Substitutions in a minibinder against a DUF4242 domain-containing protein

The target is a DUF4242 domain-containing protein from a Chloroflexota bacterium.

Target sequence: MLRVHFLKVREDRVERLRWWMAQLNQRQEEVRQTFAQETVRHEIAYLLEARDGPMLVYIVEANDVKQASRAYQSSTLPIDLEHRQVMQDVSGGPAAVEMLYECRMPEDPKIGT

Starting binder sequence: ERSLIITIVWKGPLDRRILQKLVILLVDFIDDNDIDADDADEDEMEDFEEKLKDALRAFLKDNGFDADDVDVEVEFED

Here is the predicted structure of the unmutated complex.
Amino acid sequence: MLRVHFLKVREDRVERLRWWMAQLNQRQEEVRQTFAQETVRHEIAYLLEARDGPMLVYIVEANDVKQASRAYQSSTLPIDLEHRQVMQDVSGGPAAVEMLYECRMPEDPKIGT
Amino acid sequence: ERSLIITIVWKGPLDRRILQKLVILLVDFIDDNDIDADDADEDEMEDFEEKLKDALRAFLKDNGFDADDVDVEVEFED
Repeated sequence: MLRVHFLKVREDRVERLRWWMAQLNQRQEEVRQTFAQETVRHEIAYLLEARDGPMLVYIVEANDVKQASRAYQSSTLPIDLEHRQVMQDVSGGPAAVEMLYECRMPEDPKIGT
Repeated sequence: ERSLIITIVWKGPLDRRILQKLVILLVDFIDDNDIDADDADEDEMEDFEEKLKDALRAFLKDNGFDADDVDVEVEFED
């Protein structure tokens, strides 16, 4: 079975996605540990320029792709926690507003508590 | 914000060259068939799935595979 995910990538998050995919390529032993939990045989990710902007296409090969998804979503392995966080950060519609700077004075001290 | 998930049920192996062609086919299919995840009803989804199944069968036959037992499932995830 193949499961193919099509995820829109925010244009201002493409470099974060590339950084994370490079992490996965460097941490192959951790990736194989999560594959063992999921019973996944092969995984590949393509980044494409689609008509509506950058798109990540994620392909997973397993005998049971629904069980693989359930195992991934319930996994507490550090690489899986990090992966889910990154995917939340990079996916979605048009670029989000990025706050670059904020300064706030401390709250006024209370007079008599 | 909803992601599209296509599950392809097919027993044959696919090498990297065929997977890349498949990805291009699927992206072009999605662009050409303009399905709206927010507004699509069950009939529109079923129509999309049937058209996609036909395209996948043609693709597999064109690449020398037996496509008789291929099936597809389409869903949206938020």

All structures and effects on binding described here are computed by a model, and none is measured.

Step 1 changes the binder's Ala37 to Val, and the modelled interface is essentially unchanged. This loop position has no lasting contact with the target as either residue. Elsewhere, binder Thr7 settles against target Met1, to no evident benefit. The starting sequence remains the working design.

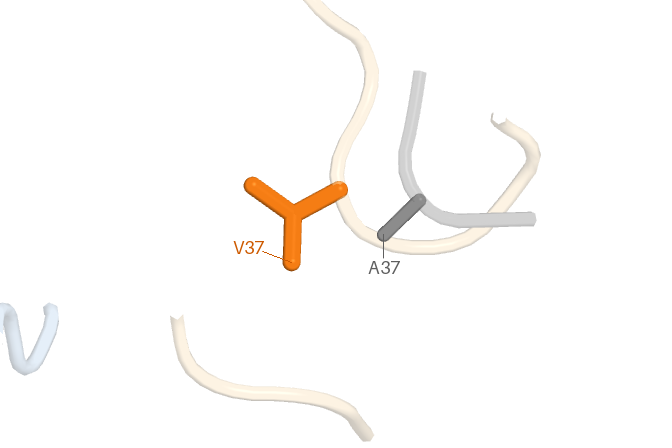
Ala37 to Val, with no target residue near enough to draw; close-ups show old side chains in gray, new ones in orange and target residues in blue. Each close-up shows one of several predicted models, with close polar atoms joined by dashes; a bond that most other predictions lack is treated as absent in the text.

Step 2, Glu75 to Asp, is computed to be neutral. The substitution shortens a side chain on the binder's second strand while preserving its negative charge, and neither version holds a steady contact with the target. Glu75 stays.

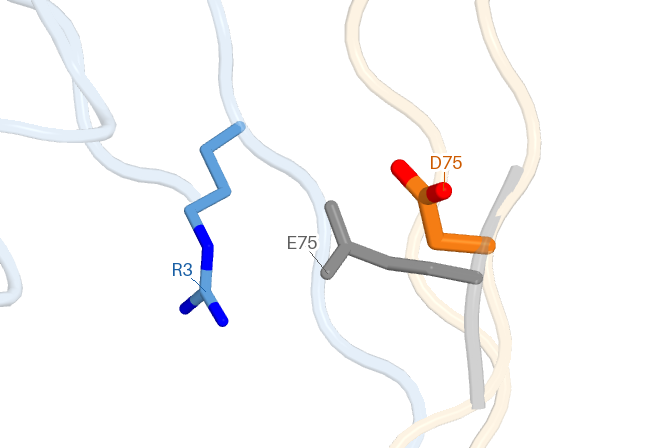
Glu75 to Asp, shown with target Arg3.

Step 3 tries Ile6 to Val, which is predicted to destabilize the complex. Both residues, on the binder's first strand, make backbone hydrogen bonds with target Val4 and lie against target Phe6. Valine has one carbon fewer and may fill this hydrophobic space less completely. Binder Glu77 also trades its salt bridge with target Arg3 for a hydrogen bond to His5. New contacts from binder Val27 to target Ala50 and from binder Asp31 to the target's Arg51 backbone do not rescue the variant, and Ile6 is retained.

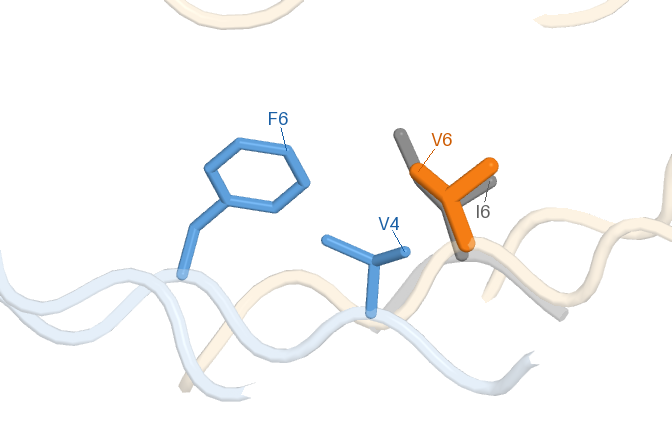
Ile6 to Val beside target Val4 and Phe6.

Step 4 combines Glu1 to Ser, Ser3 to His and Leu4 to Met, and the modelled interface improves greatly. Position 1 stays free of the target. Ser3 only grazed target Phe6, whereas the larger His3 rests against target Leu7. Met4 keeps leucine's backbone pairing and side-chain contact with target Phe6. The Val27 and Asp31 contacts seen in step 3 appear here too. Wider coverage of the target's strand is a plausible reason for the gain, though no single substitution can be credited. All three enter the working design.

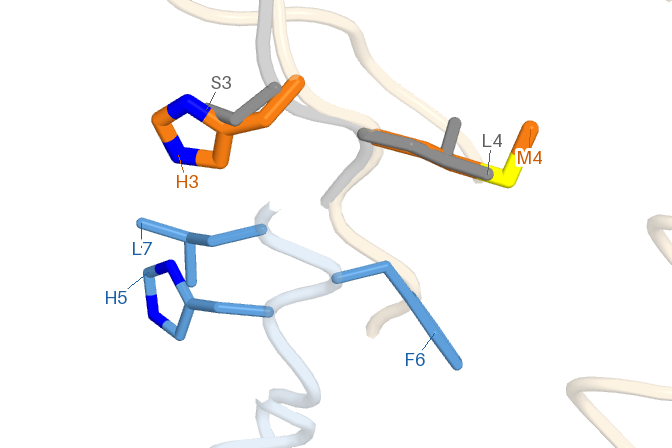
Leu4 to Met and Ser3 to His, with target His5, Phe6 and Leu7.

Step 5 makes Met4 to Ile, Leu14 to Val and Gln20 to Asn, a set computed to be strongly unfavorable. Ile4 preserves the contacts with target Phe6. In the binder's loop, Leu14 touched target Leu2 and Glu61, but Val14 reaches only Leu2. On the binder's first helix, Asn20 hydrogen-bonds to target Tyr46 where Gln20 lay against it. Shorter side chains may loosen the fit, but the effects cannot be separated. The set is discarded.

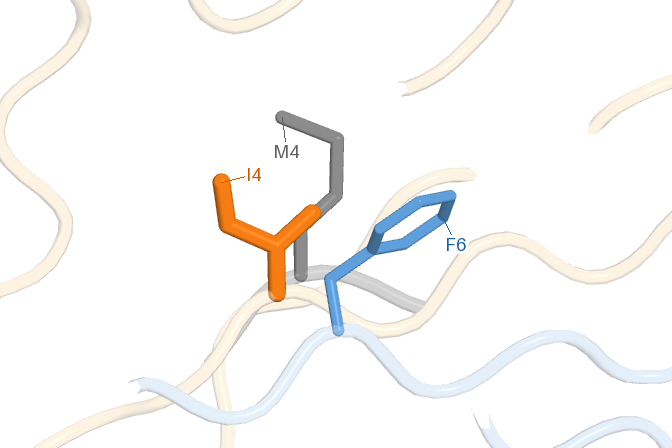
Met4 to Ile next to target Phe6.

Step 6 repeats Ala37 to Val on the current working design, and this time the modelled interface deteriorates. Position 37 again has no stable target contact. Binder Val27 loses target Ala50, and binder Asp31 loses its hydrogen bond to the target's Arg51 backbone. Any effect is presumably indirect, and Ala37 is kept.

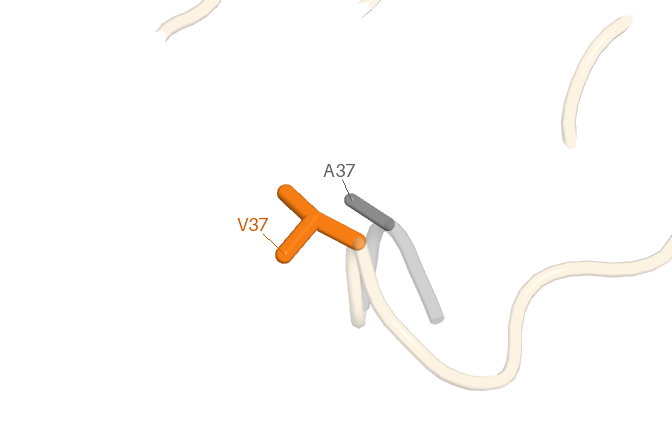
Ala37 to Val, with no target residue close enough to show.

In step 7, Ser1 to Thr, Leu14 to Met and Glu77 to Asn are together predicted to destabilize the complex. Thr1 only brushes target Gly92. Met14 keeps target Leu2 but loses Glu61, and neutral Asn77 gives up the faint contact that Glu77 had with target Arg3. The same Val27 and Asp31 contacts disappear as in step 6. The cause cannot be assigned to one substitution, and none is adopted.

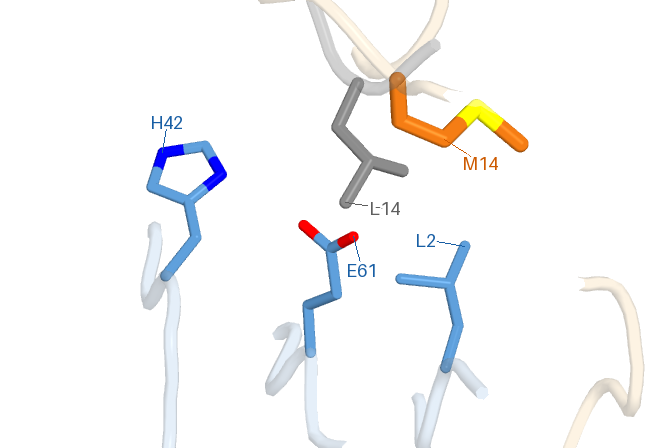
Leu14 to Met among target Leu2, His42 and Glu61.

Step 8 introduces Leu19 to Tyr, Ile30 to Arg and Glu77 to Gln, and the result is computed to be unfavorable. On the first helix, Leu19 was only loosely in touch with the target, while Tyr19 sits against its Leu2, His42, Ile44, Tyr46 and Ile59. Arg30 keeps isoleucine's contact with target Phe6, reaches Met55 and forms a salt bridge with Asp52. However, Gln77 loses touch with target Arg3, and binder Asp31 comes close to the like-charged target Asp52. These costs, or a charge placed beside hydrophobic Phe6, may outweigh the added contacts. The working design stands.

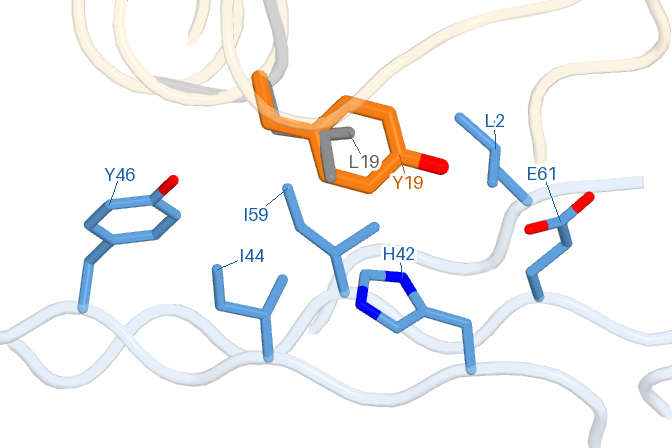
Leu19 to Tyr, with target Leu2, His42, Ile44, Tyr46, Ile59 and Glu61.

With Met4 to Leu, Ile18 to Val and Gln20 to Arg in step 9, the modelled interface deteriorates. Leu4 engages target Phe6 as methionine does, position 18 remains out of contact, and Arg20 lies against target Tyr46 like glutamine. The binder's links from Val27 to target Ala50 and from Asp31 to the target's Arg51 backbone lapse. The result is compatible with a preference for Met4 but does not isolate it. All three are dropped.

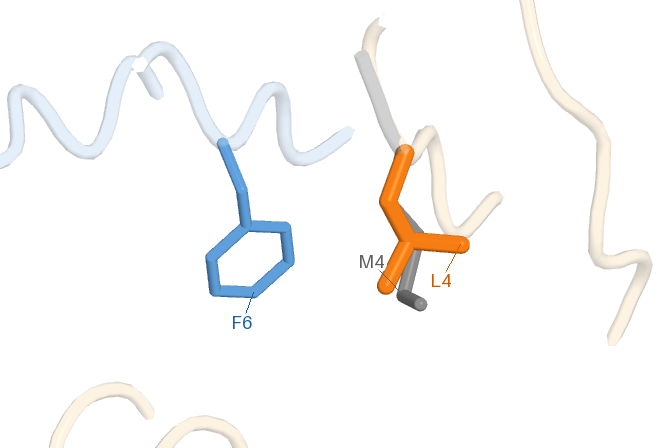
Met4 to Leu beside target Phe6.

Step 10, Thr7 to Arg, is predicted to destabilize the complex severely. From the first strand, Thr7 lightly touched target Met1, Leu2, Arg3 and Val65. Arg7 extends against target Val65 and Lys66, bringing its positive charge close to the lysine's. With target Arg3 also nearby, electrostatic repulsion is a likely explanation. The contacts lost in step 9 are lost again, and Thr7 stays.

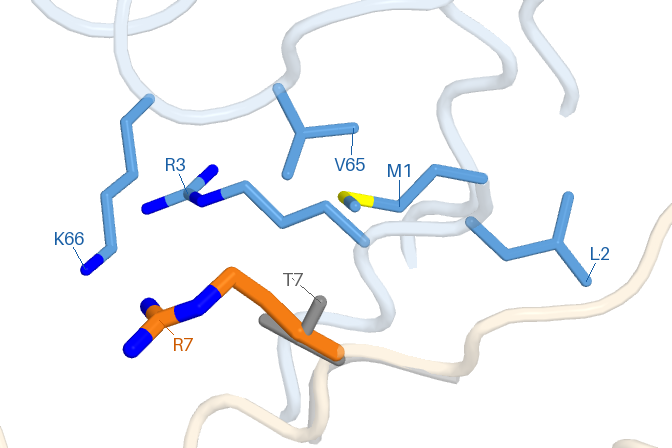
Thr7 to Arg, with target Met1, Leu2, Arg3, Val65 and Lys66.

Step 11 changes Glu77 to Leu and is computed to be unfavorable. The weak contact with target Arg3 vanishes, leucine finds no partner, and binder Val27 loses target Ala50. Steps 7 and 8 also removed this acid, so all three results fit the idea that negative charge is useful near Arg3 even without a steady salt bridge. Glu77 is retained.

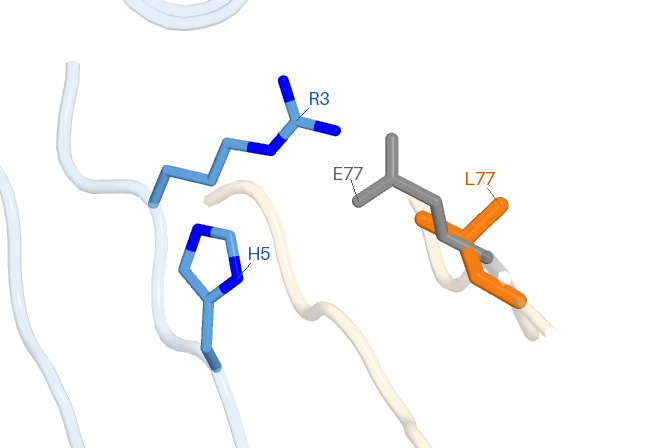
Glu77 to Leu near target Arg3 and His5.

Step 12 tries Leu14 to Tyr, with no appreciable change predicted. Tyrosine preserves the contacts with target Leu2 and Glu61 and adds a hydrogen bond to the target's Met1 backbone, while binder Val27 slips away from target Leu48. The loop seems to accommodate a larger residue without profiting from it. Leu14 remains.

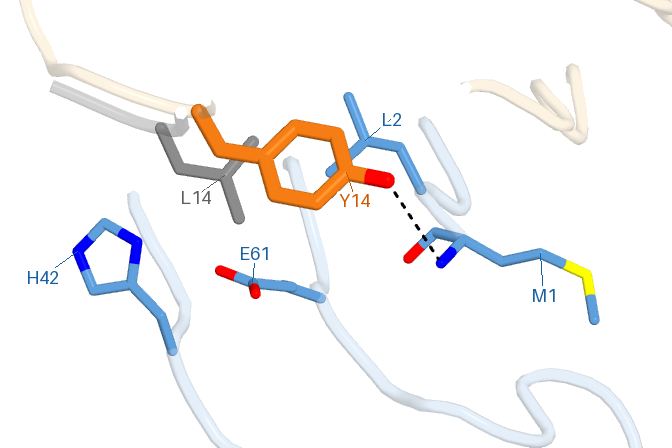
Leu14 to Tyr, with target Met1, Leu2, His42 and Glu61.

At step 13, Val23 to Leu, the modelled interface deteriorates sharply. Val23 on the first helix nestles against target Tyr46, Val57 and Ile59. Leucine keeps the first two but exchanges Ile59 for Leu48. Further along the helix, Val27 loses target Phe6 and Ala50, and Asp31 loses the target's Arg51 backbone. The longer side chain probably props the helix away from its seat on the target's sheet. Val23 is kept.

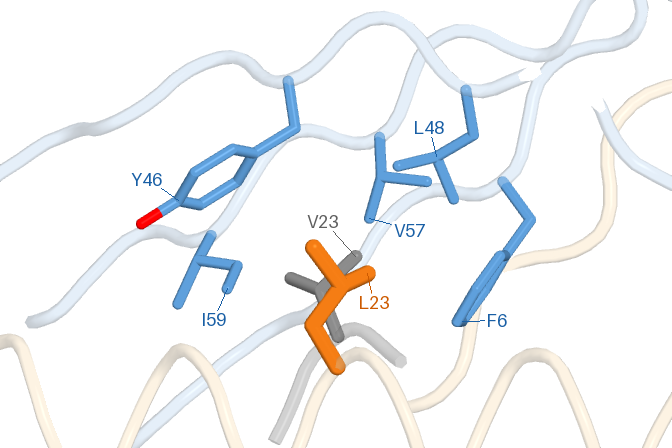
Val23 to Leu among target Phe6, Tyr46, Leu48, Val57 and Ile59.

Step 14, His3 to Leu, is predicted to destabilize the complex. Leucine keeps the contact with target Leu7 and adds Phe6, but binder Val27 and Asp31 again release target Ala50 and the Arg51 backbone. The local contacts do not explain the decline, although histidine's flat, polar ring may suit this end of the strand better. His3 stays.

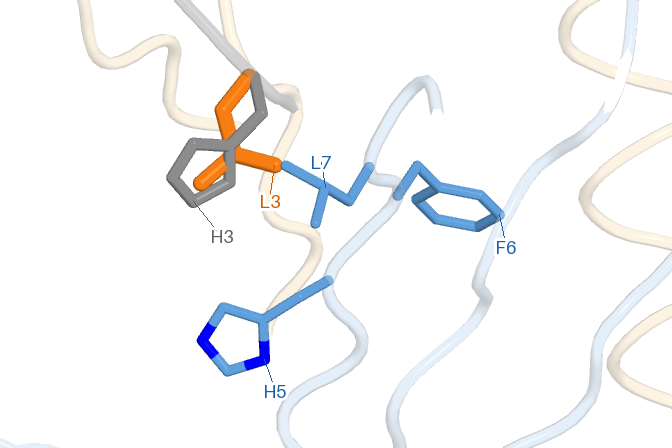
His3 to Leu, with target His5, Phe6 and Leu7.

Step 15 changes Asp31 to Glu, which is predicted to stabilize the complex. Asp31 on the first helix already lay against target Arg51 and hydrogen-bonded with it. Glu31 preserves these interactions and adds a salt bridge, probably because its extra methylene brings the carboxylate within better reach of the arginine. Binder Val9 also gains target Met1. Binder Val27 loses target Ala50, so that contact is evidently not essential. Glu31 joins the working design.

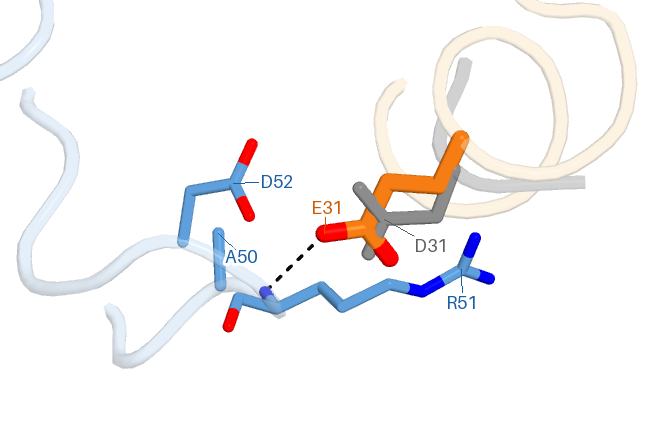
Asp31 to Glu beside target Ala50, Arg51 and Asp52.

Step 16, Leu19 to Lys, leaves the modelled interface about as favorable as before. Where leucine only skimmed the surface, lysine hydrogen-bonds to target His42, lies along Ile59 and forms a salt bridge with Glu61. The cost of stripping water from the charged groups may cancel these gains. Leu19 is retained.

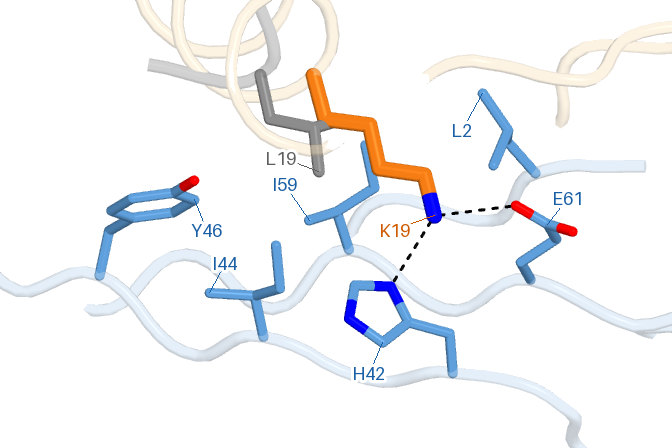
Leu19 to Lys, with target Leu2, His42, Ile44, Tyr46, Ile59 and Glu61.

Step 17 tests Gln20 to Tyr and is computed to make little difference. Both side chains rest against target Tyr46, and the aromatic ring finds no additional partner. Binder Val9 loses its contact with target Met1. Gln20 remains in place.

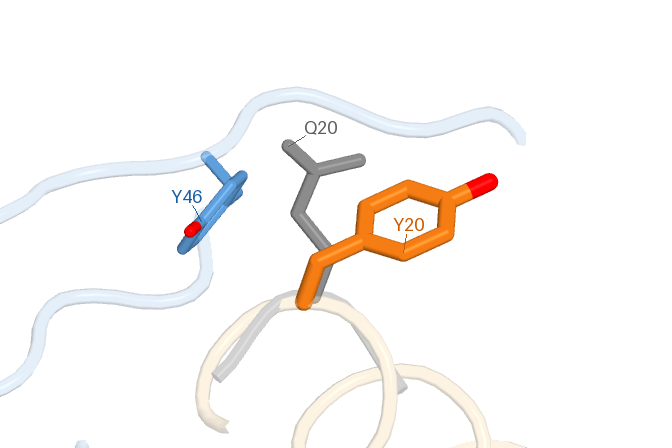
Gln20 to Tyr next to target Tyr46.

Step 18, Thr7 to Asp, is computed to be favorable. In place of threonine's glancing contacts, aspartate sits against target Arg3 and Val65 and forms a salt bridge with Arg3. Binder Glu75 gains a salt bridge with target Lys66, and binder Leu19 and Val23 settle against target Ile59. Together with the arginine result in step 10, this suggests that position 7 faces a positive patch that rewards an acid. Asp7 is carried forward.

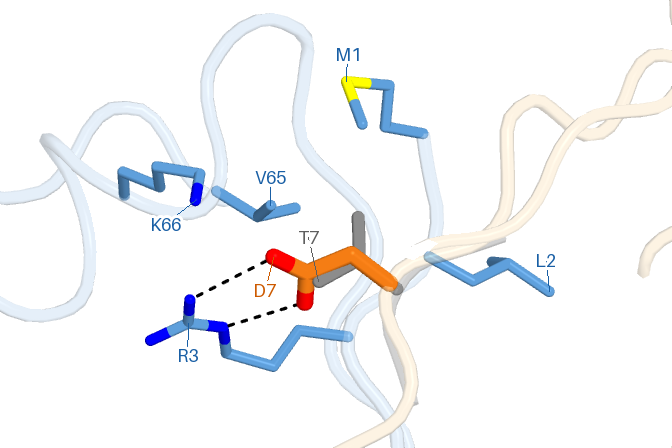
Thr7 to Asp, with target Met1, Leu2, Arg3, Val65 and Lys66.

The best design overall carries Glu1 to Ser, Ser3 to His, Leu4 to Met, Thr7 to Asp and Asp31 to Glu. Its interface is modelled with confidence and is predicted to be far more favorable than that of the starting binder.

Final binder sequence: SRHMIIDIVWKGPLDRRILQKLVILLVDFIEDNDIDADDADEDEMEDFEEKLKDALRAFLKDNGFDADDVDVEVEFED

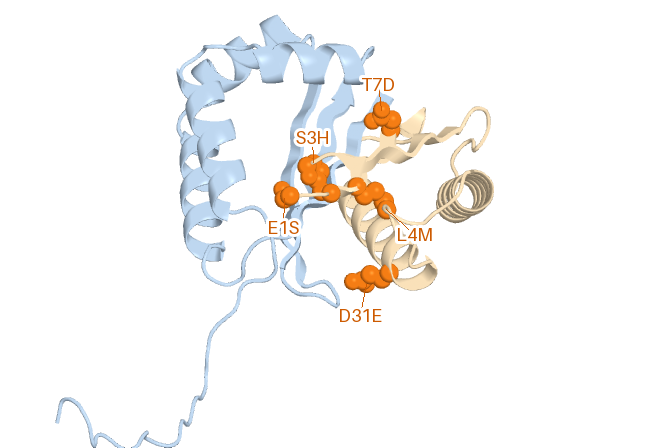
The whole final complex, with the target in pale blue, the binder in pale orange and side chains that differ from the start as orange spheres.

For this target, the predictions favor a binder strand that pairs through the backbones of Met4, Ile6 and Ile8 with target Phe6, Val4 and Leu2, with binder His3 against target Leu7. Hydrophobic side chains at binder positions 4, 6, 26, 27 and 30 surround target Phe6. Size matters in this core: the model prefers isoleucine to valine at position 6, and compact valine to leucine at position 23, against target Tyr46, Val57 and Ile59.

Around the core, the predictions favor acids facing the target's basic residues. Binder Asp7, Glu73 and Glu75 engage the patch formed by target Arg3 and Lys66, with binder Glu77 worth keeping nearby, while binder Glu31 and Asp32 pair with target Arg51. They argue against a positive charge at position 7, a longer side chain at 23 and removal of the acid at 77. Tyrosine at 14 or 20 and lysine at 19 are tolerated without predicted gain, so an added contact is not in itself a reason to expect tighter binding.